# Mutations in a helical minibinder against a Cse2 family protein

The target was a CRISPR-associated protein of the Cse2 family from Gammaproteobacteria.

Target sequence: MSLTLNKESHTTEILIQWWQGLENNKGTRAELRRCTSPDKVMFQPAFQRLCQRLKPEPQEQRQLASVVGLLAHVRYTTGQKLAYQMAGNPPVVSELRFRRLLQRDRTDLYGAMIRILRMLDHRANLPDLISSVFYWGDKVRKDWAFDYFPNTPEKAAG

Its binding site was mostly helical, with a charged patch (D138, K139, R141, K142, D143) beside an aromatic one (F146, Y148, F149). E95, R99, L102 and Q103 lay alongside, as did the stretch from P150 to E154. The binder was a 66-residue minibinder that met this site with two helices.

Starting design: METLAEKAKRLKAELDEMKKESDAFSEAREEAGPAGMTPEADRKERERFLAIERKLWEYFEVKRQM

Here is the predicted structure of the unmutated complex.
């Protein structure tokens, strides 16, 4: 049975509640933050316990591990969509870095997102982060592009 | 001959339409389930992404000059 991780899914709610519980389990958060790849996240007891609850298909486990590991890098929540958080005047994530981020495939995404979350001061829209990372692909890339570029302010009318 | 202001307006209108079409395409793929998860649909998603990125970059460059 395939997981569904859209913004309003039951699985997404479970992950957010689990993330909230990390405040009372700082050791687990620290171990997850030290994982440099989803493969290392997959060996963590906390991830294994989540799998017993969520029952991901084998091909979904690395995708879920990417989500779980990145959630450990979030300390605060926001309602702003993730790519909108990256934009601004000046943008929080530069145009060059953003375009390079869009070019990454799933194997390169994890490490880049750790850096992005640090640039966002560990603040993230959790439903958007969860779905974007789990479903990373050209649909997500398009959605991010439409959130990022139009929200870069034009210079003042002269 | 097209001014920067006219180009920005044209690019914005094109982007608005591309967004509508992209949202509709992605929604239709999701609603189709396995039938929407074909290599051809993947190629169309890729083509839409590349076209959108190019158009957004053009628009951003024009806005920067204004």
């Amino acid at each position: 049975m395939s997981l569904t991780l859209n913004k309003e899914s039951h699985t997404t709610e479970i992950l957010i509640q689990w993330w909230q519980g990390l405040e009372n389990n700082k050791g687990t958060r620290a171990e997850l933050r030290r994982c440099t790849s989803p493969d290392k996240v997959m060996f963590q007891p906390a991830f294994q316990r989540l799998c017993q609850r969520l029952k991901p298909e084998p091909q979904e486990q690395r995708q879920l591990a990417s989500v779980v590991g990145l959630l450990a890098h979030v300390r605060y929540t926001t309602g702003q969509k993730l790519a909108y958080q990256m934009a601004g005047n000046p943008p929080v994530v530069s145009e060059l870095r953003f375009r390079r981020l869009l070019q990454r495939d799933r194997t390169d995404l994890y490490g880049a997102m750790i850096r992005i979350l640090r640039m966002l001061d560990h603040r993230a829209n959790l439903p958007d982060l969860i779905s974007s990372v789990f479903y990373w692909g050209d649909k997500v890339r398009k959605d991010w592009a439409f959130d990022y570029f139009p929200n870069t302010p034009e210079k003042a009318a002269g | 001959m097209e001014t920067l202001a006219e180009k920005a307006k044209r690019l914005k209108a094109e982007l608005d339409e591309m967004k509508k079409e992209s949202d509709a395409f992605s929604e239709a793929r999701e609603e189709a389930g396995p039938a929407g998860m074909t290599p051809e649909a993947d190629r169309k998603e890729r083509e839409r992404f590349l076209a959108i990125e190019r158009k957004l970059w053009e628009y951003f460059e024009v806005k920067r000059q204004m």

All structures, and every verdict on whether binding rose, fell or held, came from computation rather than measurement. Each variant was built on and compared with the template, the best design up to that point. Mutations always refer to the binder.

## K19W

Predicted binding was much weaker with K19W. In helix 1, K19 had rested against target F146, and the variant could not be placed reliably on the target. A rigid indole may not fit where a flexible lysine did.

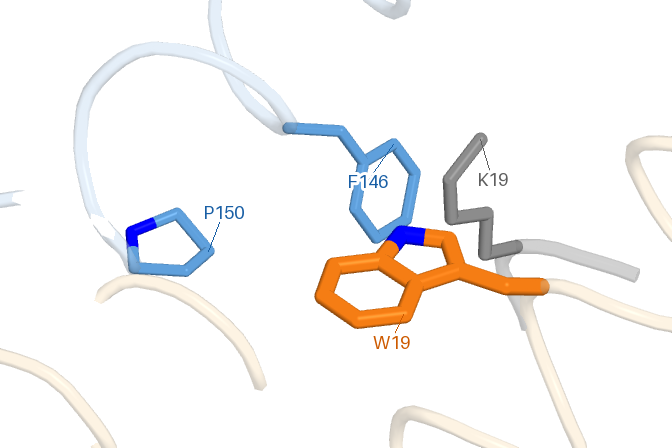
K19W is overlaid on the template's pose near target F146 and P150, with the old side chain gray, the new one orange and target residues blue. Dashes in these pictures mark polar contacts in a single prediction; a bond that most other predictions lack is treated as absent in the text.

## I52R

I52R was predicted to be strongly deleterious. I52, in helix 2, had lain against target K142 and F146, whereas the variant had no dependable binding pose. Arginine probably suited neither the nonpolar contact nor the nearby positive charge.

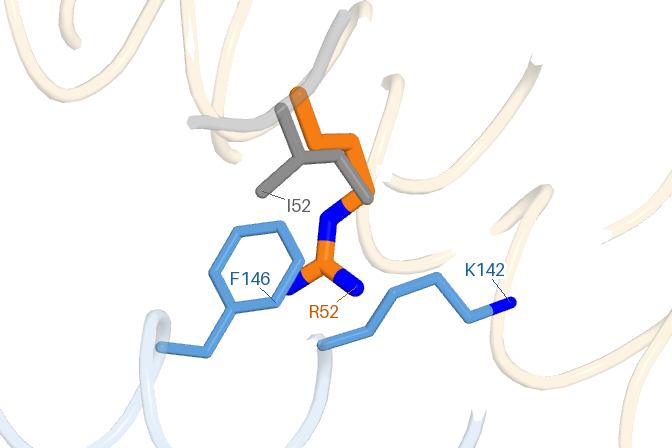
I52R is overlaid on the template's pose beside target K142 and F146.

## R46Q

By the model, R46Q was far less likely to bind. R46 in helix 2 had formed a salt bridge with target D138, despite the nearby like charge of R141. The variant's pose was uncertain, but neutral glutamine cannot form that ion pair, which may explain the loss.

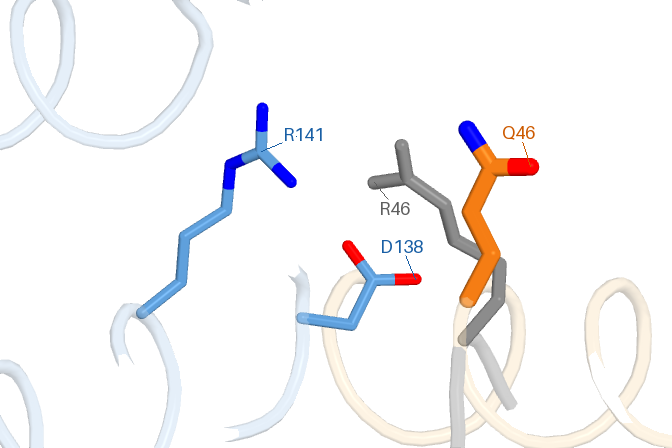
R46Q is shown with target D138 and R141.

## D16F

The modelled interaction became stronger with D16F, and this variant became the template. D16 in helix 1 had made no consistent target contact, whereas F16 met target F149. Binder K12, L15 and Y59 also gained contact with F149, suggesting that the new ring helped gather a hydrophobic cluster around it.

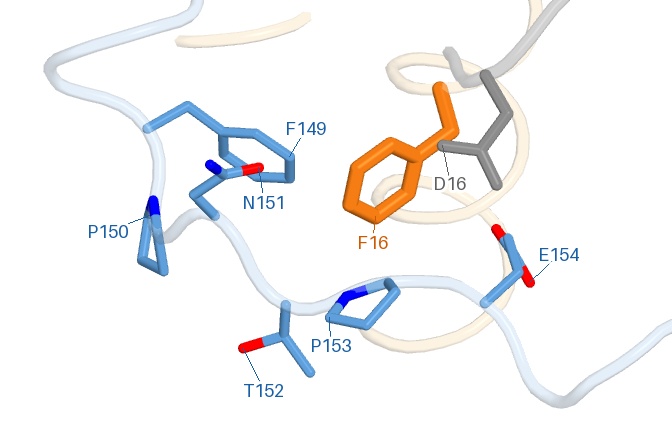
D16F is shown with the target stretch from F149 to E154.

## S26D

S26D was computed to be favorable and was carried forward. Like the serine, the helix 1 aspartate touched target K139, but it added salt bridges to K139 and K142. These apparently outweighed repulsion from target D143. Binder S22 also gained contact with target F146.

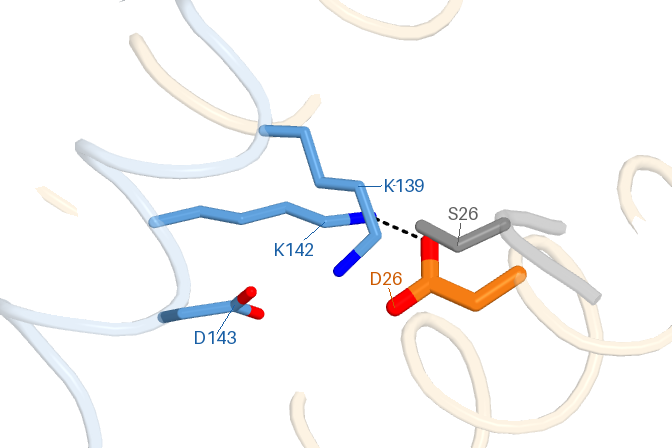
S26D is shown with target K139, K142 and D143.

## D26H/E45V/L56Y

Together, D26H/E45V/L56Y made predicted binding much weaker, and no reliable pose emerged. The variant removed D26 and helix 2 residue E45, the acids paired with the target lysines. It also put a larger ring at L56, which had fitted against target A145 and F149. Either lost charge or crowding could have been responsible, and the effects could not be separated.

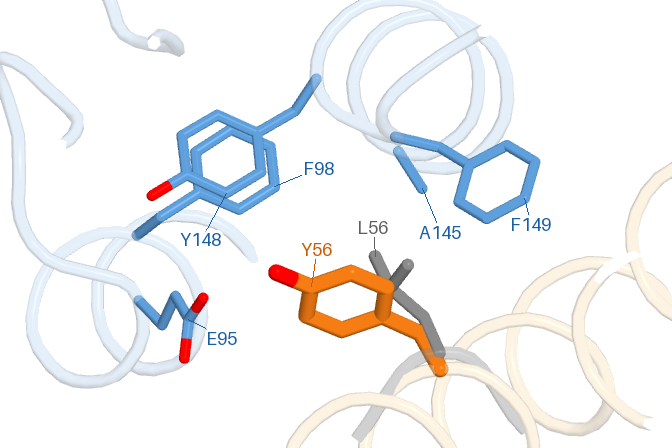
L56Y, from the combined variant, is overlaid on the template's pose near target E95, F98, A145, Y148 and F149.

## K12R

K12R was predicted to be neutral and was not retained. In helix 1, K12 had touched target F149. Arginine instead formed a salt bridge with target E154 and a hydrogen bond to the P150 backbone, apparently an even trade.

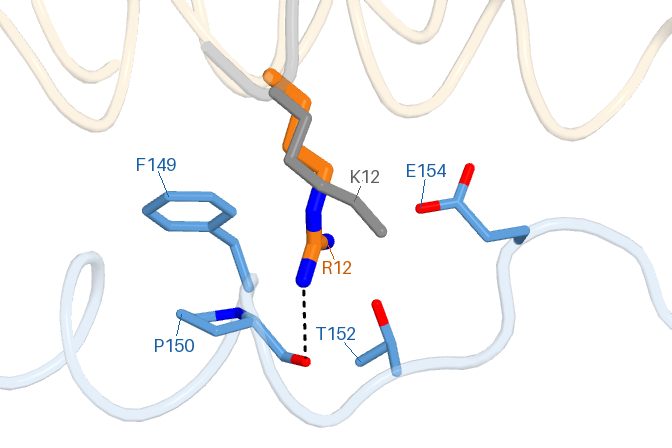
K12R is shown with target F149, P150, T152 and E154.

## W57M

Predicted binding was weaker with W57M. The helix 2 tryptophan had covered target E95, L96 and R99, while methionine reached only R99. Binder E53 also lost its salt bridge to R99, so the cost may have been partly indirect.

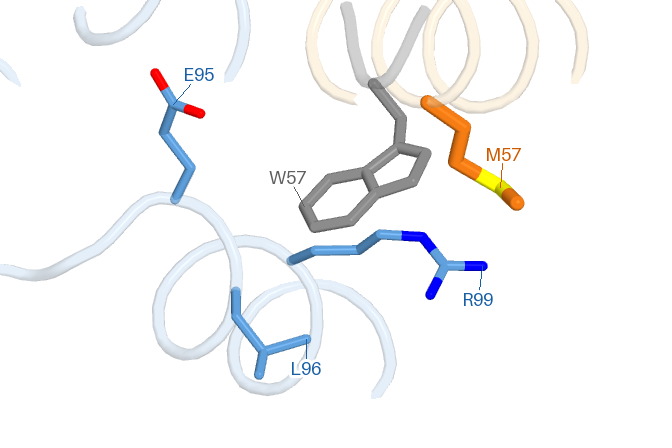
W57M is shown with target E95, L96 and R99.

## E53F

E53F was computed to be highly unfavorable. From helix 2, E53 had formed a salt bridge with target R99 and a hydrogen bond with Q103. Phenylalanine could supply neither and found no stable partner. Contacts shifted elsewhere too: binder W57 reached Q103 and F60 reached R99, while D26 and E45 loosened against target K139 and D138, respectively.

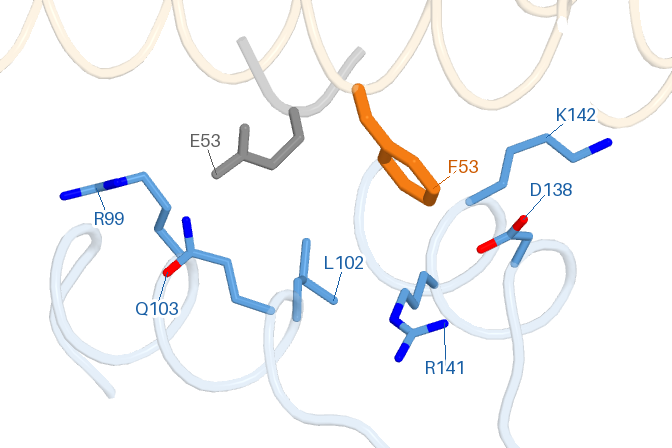
E53F is shown with nearby target residues, including R99, L102 and Q103.

## D26E

The modelled interaction became much weaker with D26E. Glutamate still touched target K139 but formed neither of the aspartate's salt bridges, and binder E45 lost its own bridge to K142. Although the charge was conserved, the extra methylene probably misplaced the carboxylate.

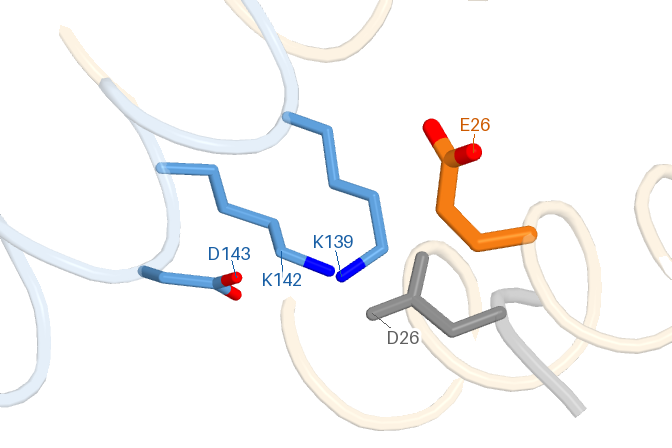
D26E is shown with target K139, K142 and D143.

## R48I/W57G/M66L

The model rated R48I/W57G/M66L more likely to bind, making it the new template. In helix 2, R48 had only grazed target K142, whereas I48 settled against it and removed a positive charge from its vicinity. G57 gave up nearly all of the tryptophan's contacts, but binder F60 gained target R99 and F149, and Y59 formed a hydrogen bond with E154. Terminal residue 66 had no lasting target contact before or after.

No mutation could be credited alone. Given the W57M result, the loss of tryptophan may have been offset by I48 or by the new fit of F60.

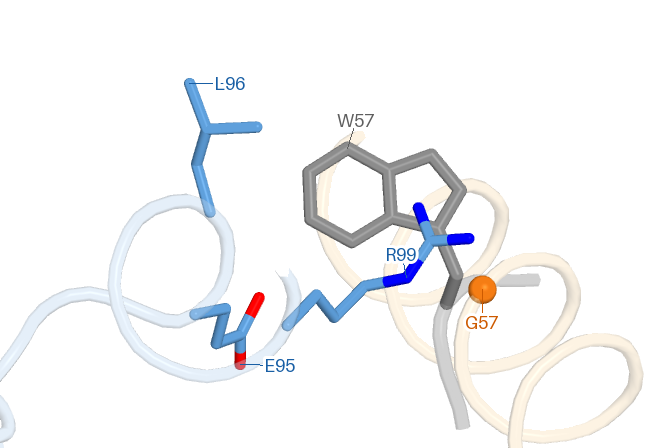
W57G, from the combined variant, is shown with target E95, L96 and R99.

## M18L

M18L left predicted binding essentially unchanged and was set aside. Both side chains at this helix 1 position only brushed target F146, consistent with a peripheral role.

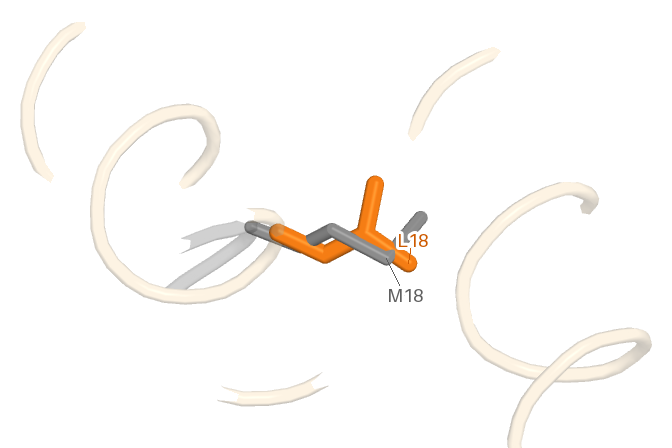
M18L is shown with no target residue close enough to be drawn.

## R46W

A large drop in predicted binding followed R46W. Tryptophan still lay against target D138 but could not form the salt bridge. Binder I48, F49 and E53 also lost contacts with target K142, D138 and Q103, respectively. Together with R46Q, this suggested that the position needed positive charge rather than bulk or polarity alone.

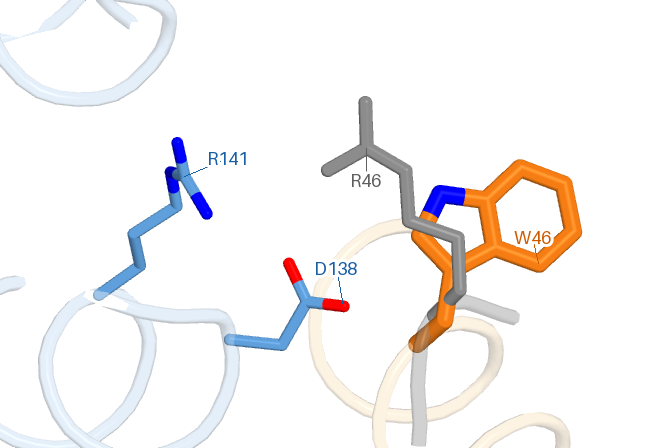
R46W is shown with target D138 and R141.

## F60Q

F60Q was predicted to be severely deleterious. F60 in helix 2 had nestled among target E95, R99, Y148 and F149. Glutamine retained E95 and hydrogen-bonded to R99 but lost the aromatic partners. The contact between binder F16 and target F149 also disappeared, as did the salt bridge from E45 to K142.

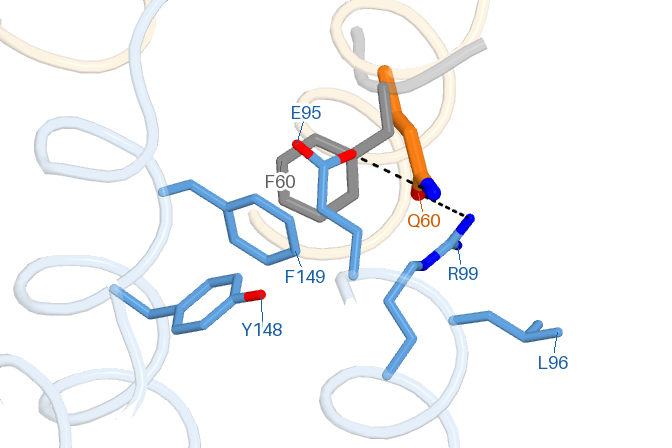
F60Q is shown with target E95, L96, R99, Y148 and F149.

## F60H

F60H made binding far less likely in the model. Histidine kept only the contact with target E95, and binder F16 and E45 lost the same interactions as in F60Q. A smaller, polar ring evidently could not replace phenylalanine in the hydrophobic cluster.

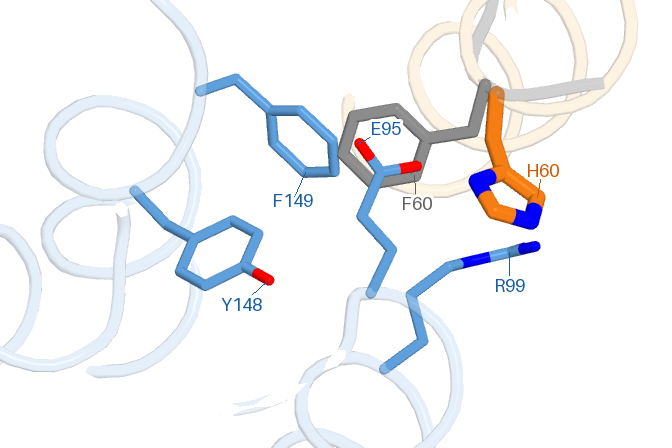
F60H is shown with target E95, R99, Y148 and F149.

## E30K

The computed effect of E30K was negligible, and the template was kept. Neither residue at this helix 1 position engaged the target consistently, which probably explains why charge reversal was tolerated.

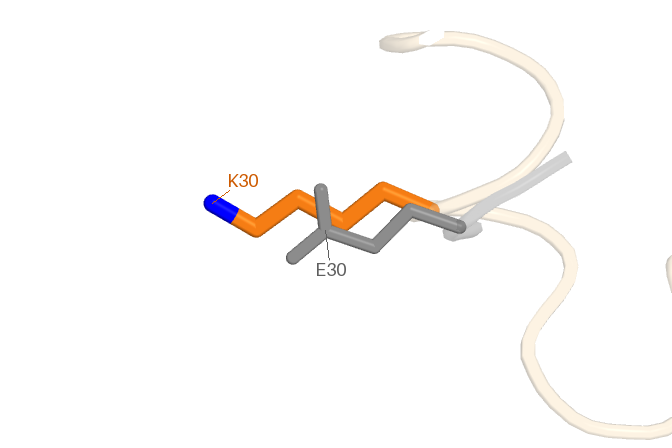
E30K is shown with no target residue near enough to appear.

## Final design and interface preferences

The best design carried D16F/S26D/R48I/W57G/M66L. Its predicted binding was much stronger than that of the starting design, and its interface was modelled with confidence.

Final design: METLAEKAKRLKAELFEMKKESDAFDEAREEAGPAGMTPEADRKEREIFLAIERKLGEYFEVKRQL

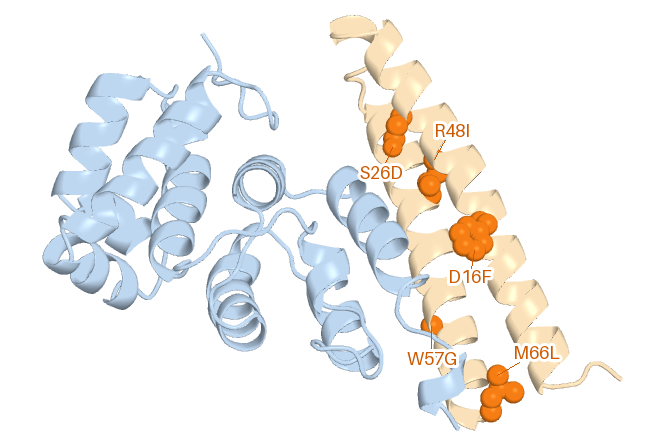
The final complex is shown with the target pale blue, the binder pale orange and side chains that differ from the start as orange spheres.

The predictions favored a hydrophobic cluster around target F149, built from binder F16 and F60 with L15, L56 and Y59. Nonpolar I48, F49 and I52 lay along target K142, with I52 also reaching F146. Around these contacts, the favored charges were complementary and closely placed: binder D26 and E45 at the K139/K142 patch, R46 against D138, and E53 against R99 and Q103.

Binder positions 12, 18 and 30 tolerated the substitutions tried, and W57 was dispensable only in a combined variant. The predictions argued against polar residues at 60, tryptophan at 19, arginine at 52, uncharged replacements at 46 or 53, and lengthening the aspartate at 26.